Biochemist: The target is a STAS/SEC14 domain-containing protein from Bacteroidota: MVKAFYKDEYATIELDESIPCIKLTLNGVPRYSEHYNFVQMKRLELMRQEIRNYPKLHMLTDSRTAGPVLDEDVAYFRGHVMPEMEKAGVRYLAIVMPSSKFTQLTIREMIDEATIMKVQFFDSIRDARHWLRKMTLL

The starting nanobody, numbered sequentially along its chain, is: QLQLVESGGGLVQAGGSLRLSCTASGSNSSMGWFRQGPGKEREFVAYIFRLRDSTYYADSVKGRFTISRDNAKNTLYLQMNSLKSEDTAVYYCAAIVRNYGAIVVWGKGTRVTVSS

The predicted pose of the binder on its target:
Amino acid sequence: MVKAFYKDEYATIELDESIPCIKLTLNGVPRYSEHYNFVQMKRLELMRQEIRNYPKLHMLTDSRTAGPVLDEDVAYFRGHVMPEMEKAGVRYLAIVMPSSKFTQLTIREMIDEATIMKVQFFDSIRDARHWLRKMTLL
Amino acid sequence: QLQLVESGGGLVQAGGSLRLSCTASGSNSSMGWFRQGPGKEREFVAYIFRLRDSTYYADSVKGRFTISRDNAKNTLYLQMNSLKSEDTAVYYCAAIVRNYGAIVVWGKGTRVTVSS
Repeated sequence: MVKAFYKDEYATIELDESIPCIKLTLNGVPRYSEHYNFVQMKRLELMRQEIRNYPKLHMLTDSRTAGPVLDEDVAYFRGHVMPEMEKAGVRYLAIVMPSSKFTQLTIREMIDEATIMKVQFFDSIRDARHWLRKMTLL
Repeated sequence: QLQLVESGGGLVQAGGSLRLSCTASGSNSSMGWFRQGPGKEREFVAYIFRLRDSTYYADSVKGRFTISRDNAKNTLYLQMNSLKSEDTAVYYCAAIVRNYGAIVVWGKGTRVTVSS
């Protein structure tokens, strides 16, 4: 039984042991940048706690119902969150994209190509989960 | 609050060029252009990220349109070359701002008509 590590109106963070990955599910937009920052740091907290328990531990972001990302939150993700993910041992990040083109563009802008993490975008949660399972088996 | 004012629309023959401008009051956010053709939904045209000047284009306009901005003037531009009749639309400037979460602010639009 998977129990949410953190949950509010905007975000649910949970460990999916079947892949395994730290899964962030987003709905709408954060109240403020501090709320956005807090959610990202909570995801990292869970990653840091669990990495020792799995030979490979990935991340998945389900953005299917997410709203657009503000410039300052994009900058925080690129400049702080991604480097901290890399330090924490994240190598594979799957992002399931919303249908809104505008939101998709803001999400794509968050990705810093200068890291060794491989980030892949998907139209469906099924394909994202499949890809991450493949990365676990390598 | 943030206001977006577009200008530069008009009537032009196919193959011609137009340059749209959008002046923003007090904005330092990423901005983009969208358009709405007759009887169609508003669709993405081009986007520029403020912090890195990254640009993105809809496939239908790649190679013909160029988005740019002048940060000193807080003005977004769309250079439209090799215009086609299917480019006929009302063109809207858009920005993302904080207001009880993130919202998209739209300009009033500027009409572009491409005659064949």

Structural biologist: Every structure and outcome here comes from prediction, with no binding measured.

Biochemist: The first design swaps Y47N in the nanobody. What happens?

Structural biologist: The tyrosine lies against target F102 and L105. Replacing it is predicted to be beneficial, so Y47N enters the baseline. Asparagine keeps only the L105 contact. Elsewhere, binder R50 gains a backbone hydrogen bond to target D71, while binder R98 loses target Y32 and D73. These mixed changes don't explain the gain.

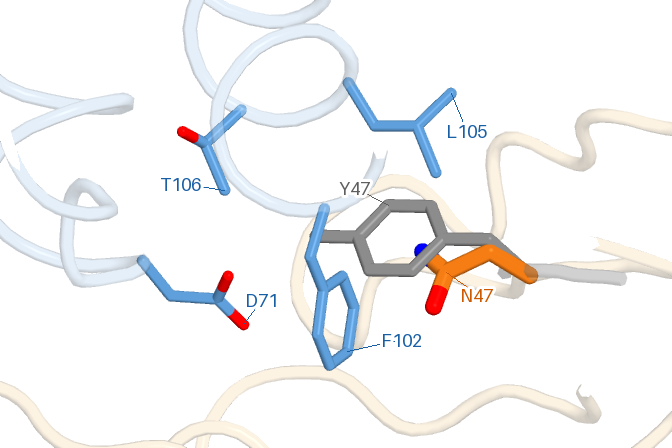
Y47N, with the old side chain gray, the new one orange, and target D71, F102, L105 and T106 blue. Here and below, any dashes link polar atoms that lie close in one sampled model; the text goes by what most predictions agree on, which may be fewer bonds.

Biochemist: What about S30K+L51N+R52E?

Structural biologist: Binder S30 grazes target D71 and F102, and binder L51 rests on D71. Binder R52 forms a salt bridge with target E109, close to target R78. The combination is predicted to destabilize the complex severely, leaving no reliable pose. Putting a negative charge beside E109 may contribute, but no swap can be blamed individually.

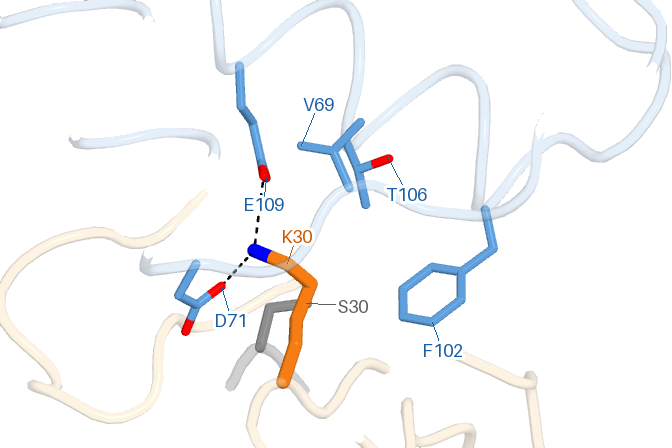
S30K with target V69, D71, F102, T106 and E109.

Biochemist: And A95Y?

Structural biologist: The alanine only just reaches target F102. Tyrosine is predicted to be strongly deleterious, and the nanobody can't be placed with confidence. There is probably no room for so large a ring.

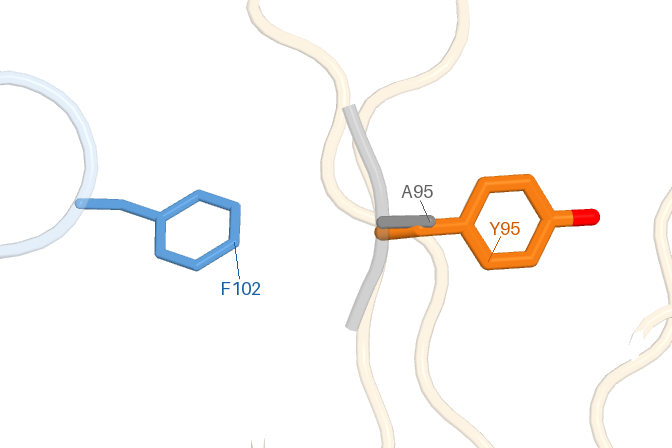
A95Y beside target F102.

Biochemist: How does V104L fare?

Structural biologist: The valine sits against target F102. This swap is predicted to diminish binding. Leucine still touches that ring, but binder A94 no longer does. Branching farther from the backbone may disturb the fit around it.

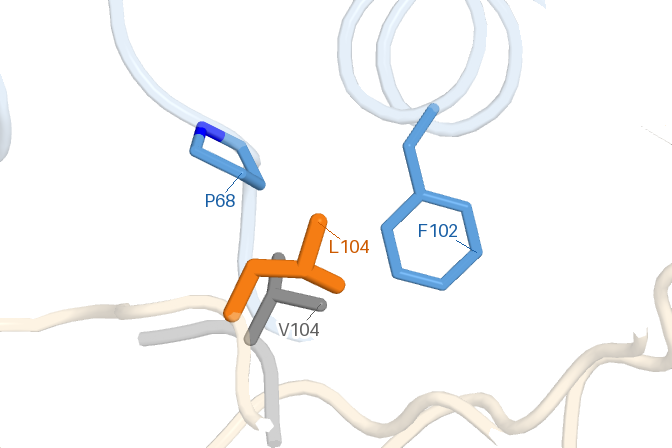
V104L with target P68 and F102.

Biochemist: What does S30R do?

Structural biologist: The serine makes only glancing contact with target D71 and F102. Arginine is predicted to destabilize the complex greatly, even though it forms a salt bridge with D71 and lies against target F102 and T106. Binder F49 picks up target V74 but loses target L105 and T106. The long side chain appears to displace packing worth more than the new charge pair.

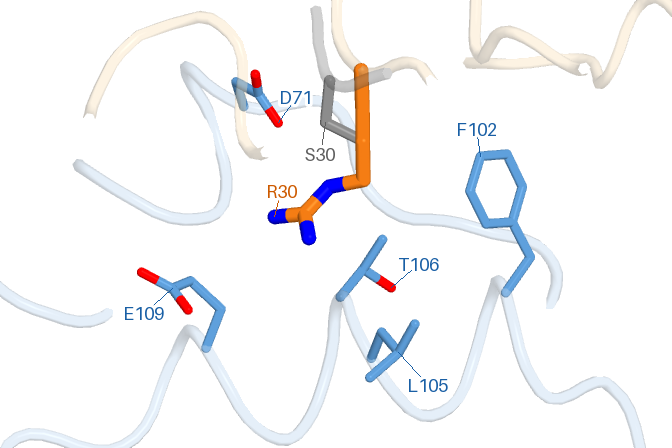
S30R among target D71, F102, L105, T106 and E109.

Biochemist: And changing that phenylalanine, with F49S?

Structural biologist: Its ring covers target L105, T106 and E109. Serine is predicted to diminish binding sharply, and no dependable pose emerges. A small polar group presumably can't replace a broad ring against this helical surface.

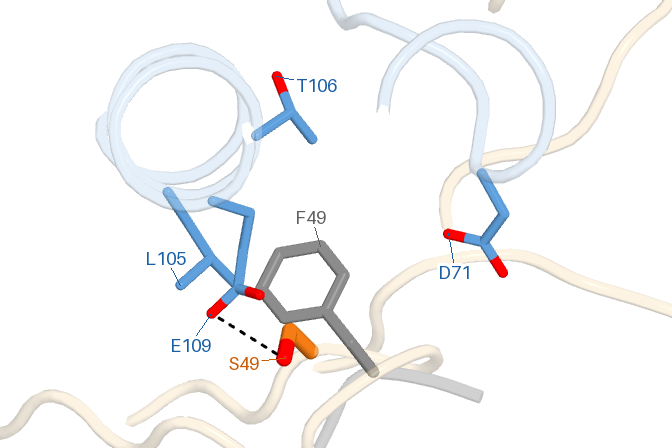
F49S with target D71, L105, T106 and E109.

Biochemist: What happens with V104I?

Structural biologist: Again the valine's partner is target F102. The swap is predicted to be neutral, so the baseline stays. Isoleucine keeps that contact and adds target P68. Like valine, it branches at the beta carbon, which may be why it fits better than leucine.

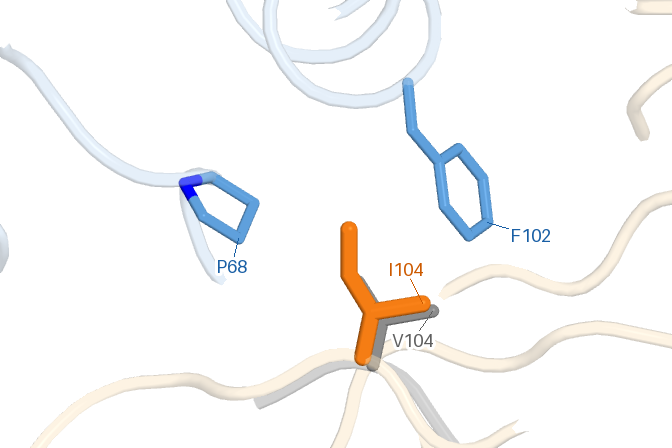
V104I beside target P68 and F102.

Biochemist: How about I96F?

Structural biologist: The isoleucine nestles against target P68 and F102. Phenylalanine is predicted to be highly deleterious. It keeps both partners, but binder F44 now meets F102 too, and hydrogen bonds to target D71 pass from binder S29 to S30. I infer that the larger ring pushes the interface into a poorer arrangement.

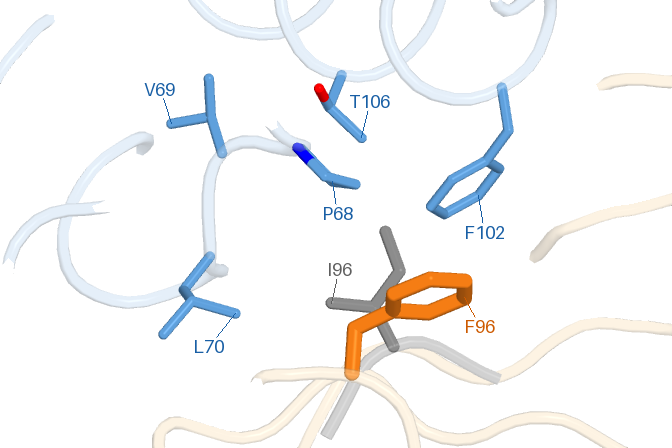
I96F with target P68, V69, L70, F102 and T106.

Biochemist: What comes of S29D+F49S+V104I?

Structural biologist: Binder S29 hydrogen-bonds to the backbone and side chain of target D71. Binder F49 spans target L105, T106 and E109, and binder V104 touches target F102. This design is predicted to destabilize the complex. The aspartate keeps the backbone bond but brings like charges together, while the new serine hydrogen-bonds to E109 and loses L105 and T106. Both changes plausibly cost something, though it is unclear why the trio fares less badly than F49S alone.

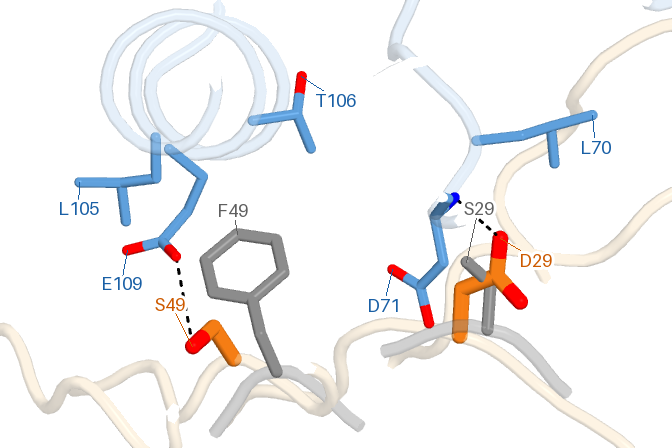
S29D and F49S with target L70, D71, L105, T106 and E109.

Biochemist: And S54N?

Structural biologist: The serine hydrogen-bonds to target E109. Asparagine is predicted to be deleterious, despite keeping a hydrogen bond and adding packing against that glutamate. The contacts offer no clear cause, although the shorter hydroxyl may have better geometry.

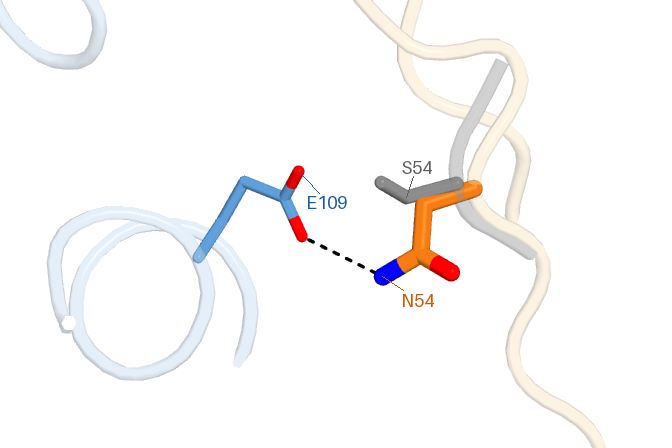
S54N next to target E109.

Biochemist: What about S29Y+V97T+A102G?

Structural biologist: Binder S29 has its hydrogen bonds to target D71, binder V97 brushes target L70, and binder A102 leans on target P68 and L70. Together the swaps are predicted to diminish binding greatly, with no trustworthy pose to inspect. Crowding near D71 or losing the alanine's methyl group could matter, but their effects can't be separated.

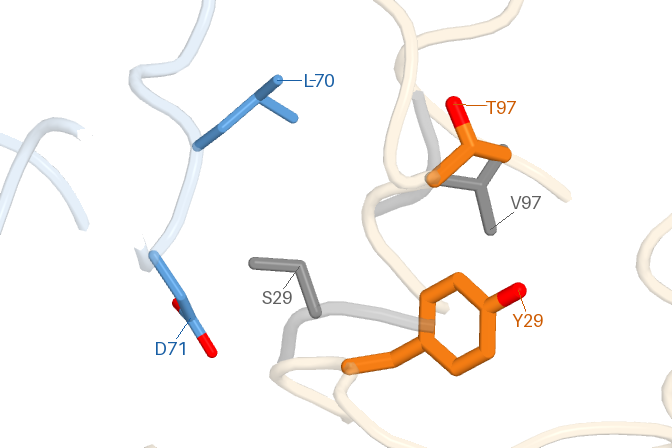
S29Y and V97T with target L70 and D71.

Biochemist: How does R50K compare?

Structural biologist: The arginine hydrogen-bonds through its backbone to target D71. Lysine is predicted to be neutral and isn't carried forward. It only skims D71, which suggests that neither that bond nor the arginine side chain is critical.

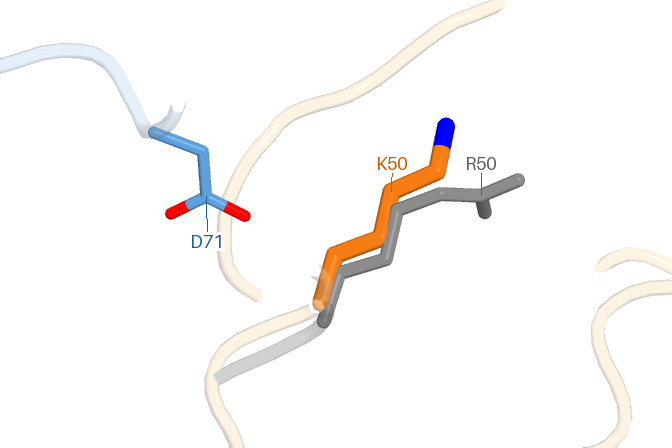
R50K beside target D71.

Biochemist: And N47G?

Structural biologist: The asparagine rests on target L105. Glycine is predicted to boost binding, and this design becomes the baseline. It has no lasting target contact itself, but binder F49 gains target F102. Around target D71, binder S30 gains hydrogen bonds while binder S29, R50 and L51 give up contacts. The benefit may come indirectly, from the interface resettling.

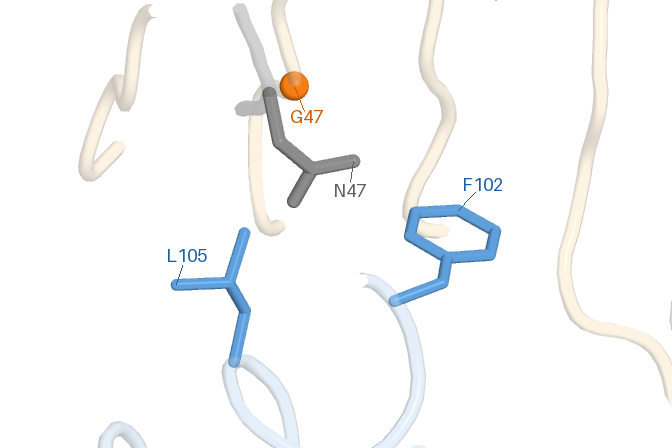
N47G with target F102 and L105.

Biochemist: What does N28T+G47W+D53G do?

Structural biologist: None of the old residues touches the target consistently. The combination is predicted to stabilize the complex, and all three swaps join the baseline. Tryptophan lies against target F102 and L105, while the threonine and new glycine make no steady contact. Binder S29 gains target L70 and takes over from binder S30 in hydrogen-bonding to target D71. Binder F34 reaches target K101, and binder F49 leaves target F102.

Covering hydrophobic surface with tryptophan could help, but the other swaps may contribute. Since asparagine and glycine both outrank tyrosine here, size alone can't explain this position.

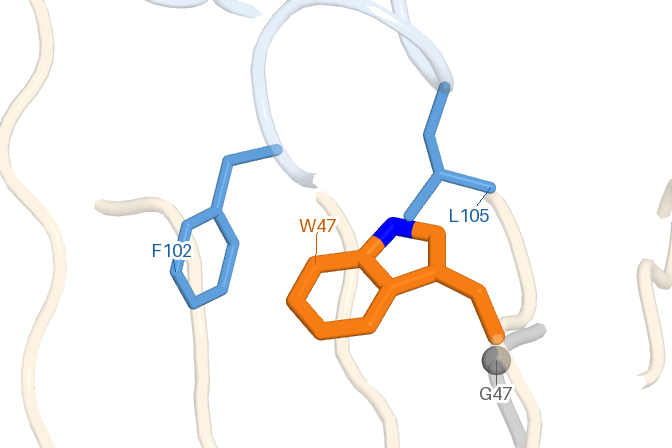
G47W with target F102 and L105.

Biochemist: And R98L?

Structural biologist: The arginine lies along target L70 and forms a salt bridge with target E72. Leucine is predicted to leave binding about the same, so the baseline keeps arginine. The L70 contact survives, while the salt bridge goes and binder I96 loses target F102. Nonpolar contact may be enough at this position.

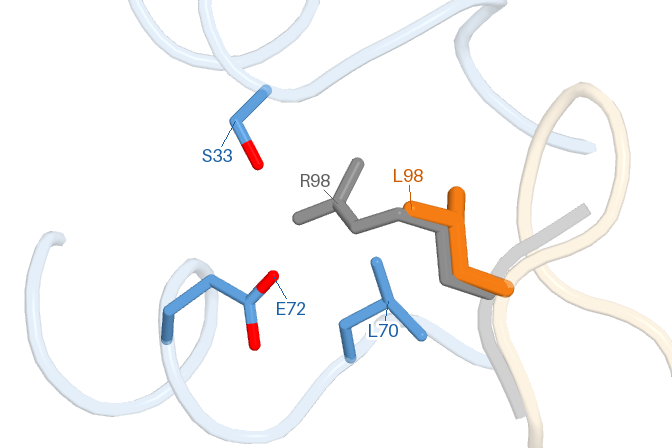
R98L with target S33, L70 and E72.

Biochemist: Which design comes out best overall?

Structural biologist: The one carrying N28T+Y47W+D53G relative to the start. Those swaps together are predicted to boost binding greatly, and the interface is modelled with confidence. Its sequence is: QLQLVESGGGLVQAGGSLRLSCTASGSTSSMGWFRQGPGKEREFVAWIFRLRGSTYYADSVKGRFTISRDNAKNTLYLQMNSLKSEDTAVYYCAAIVRNYGAIVVWGKGTRVTVSS

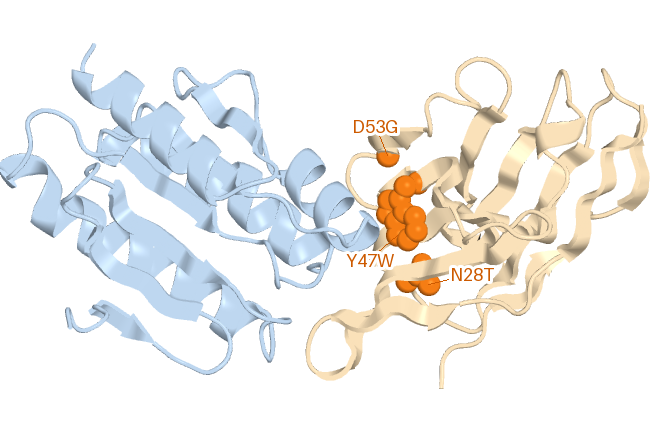
The whole final complex, with the target pale blue, the binder pale orange, and side chains that differ from the start as orange spheres.

Biochemist: So what does this target want from a binder?

Structural biologist: The predictions favor closely fitted hydrophobic cover over target F102, L105 and T106. On the binder, that means an aromatic ring at 49, isoleucine at 96, and valine or isoleucine at 104, with F34, F44 and W106 also in contact. Binder position 47 has tryptophan in the best combination, though glycine also does well.

They also favor polar partners for the target's acidic residues. Binder R52, S54 and Y56 surround target E109, while binder S29 and the backbone of R50 and L51 meet target D71. Binder position 98 can cover target L70 with either arginine or leucine.

The swaps to avoid in the binder are long positive residues at 30, bulky rings at 95 or 96, serine at 49, asparagine at 54 and leucine at 104. In these predictions, an added contact, even a salt bridge, is no sure gain when the packing around it shifts.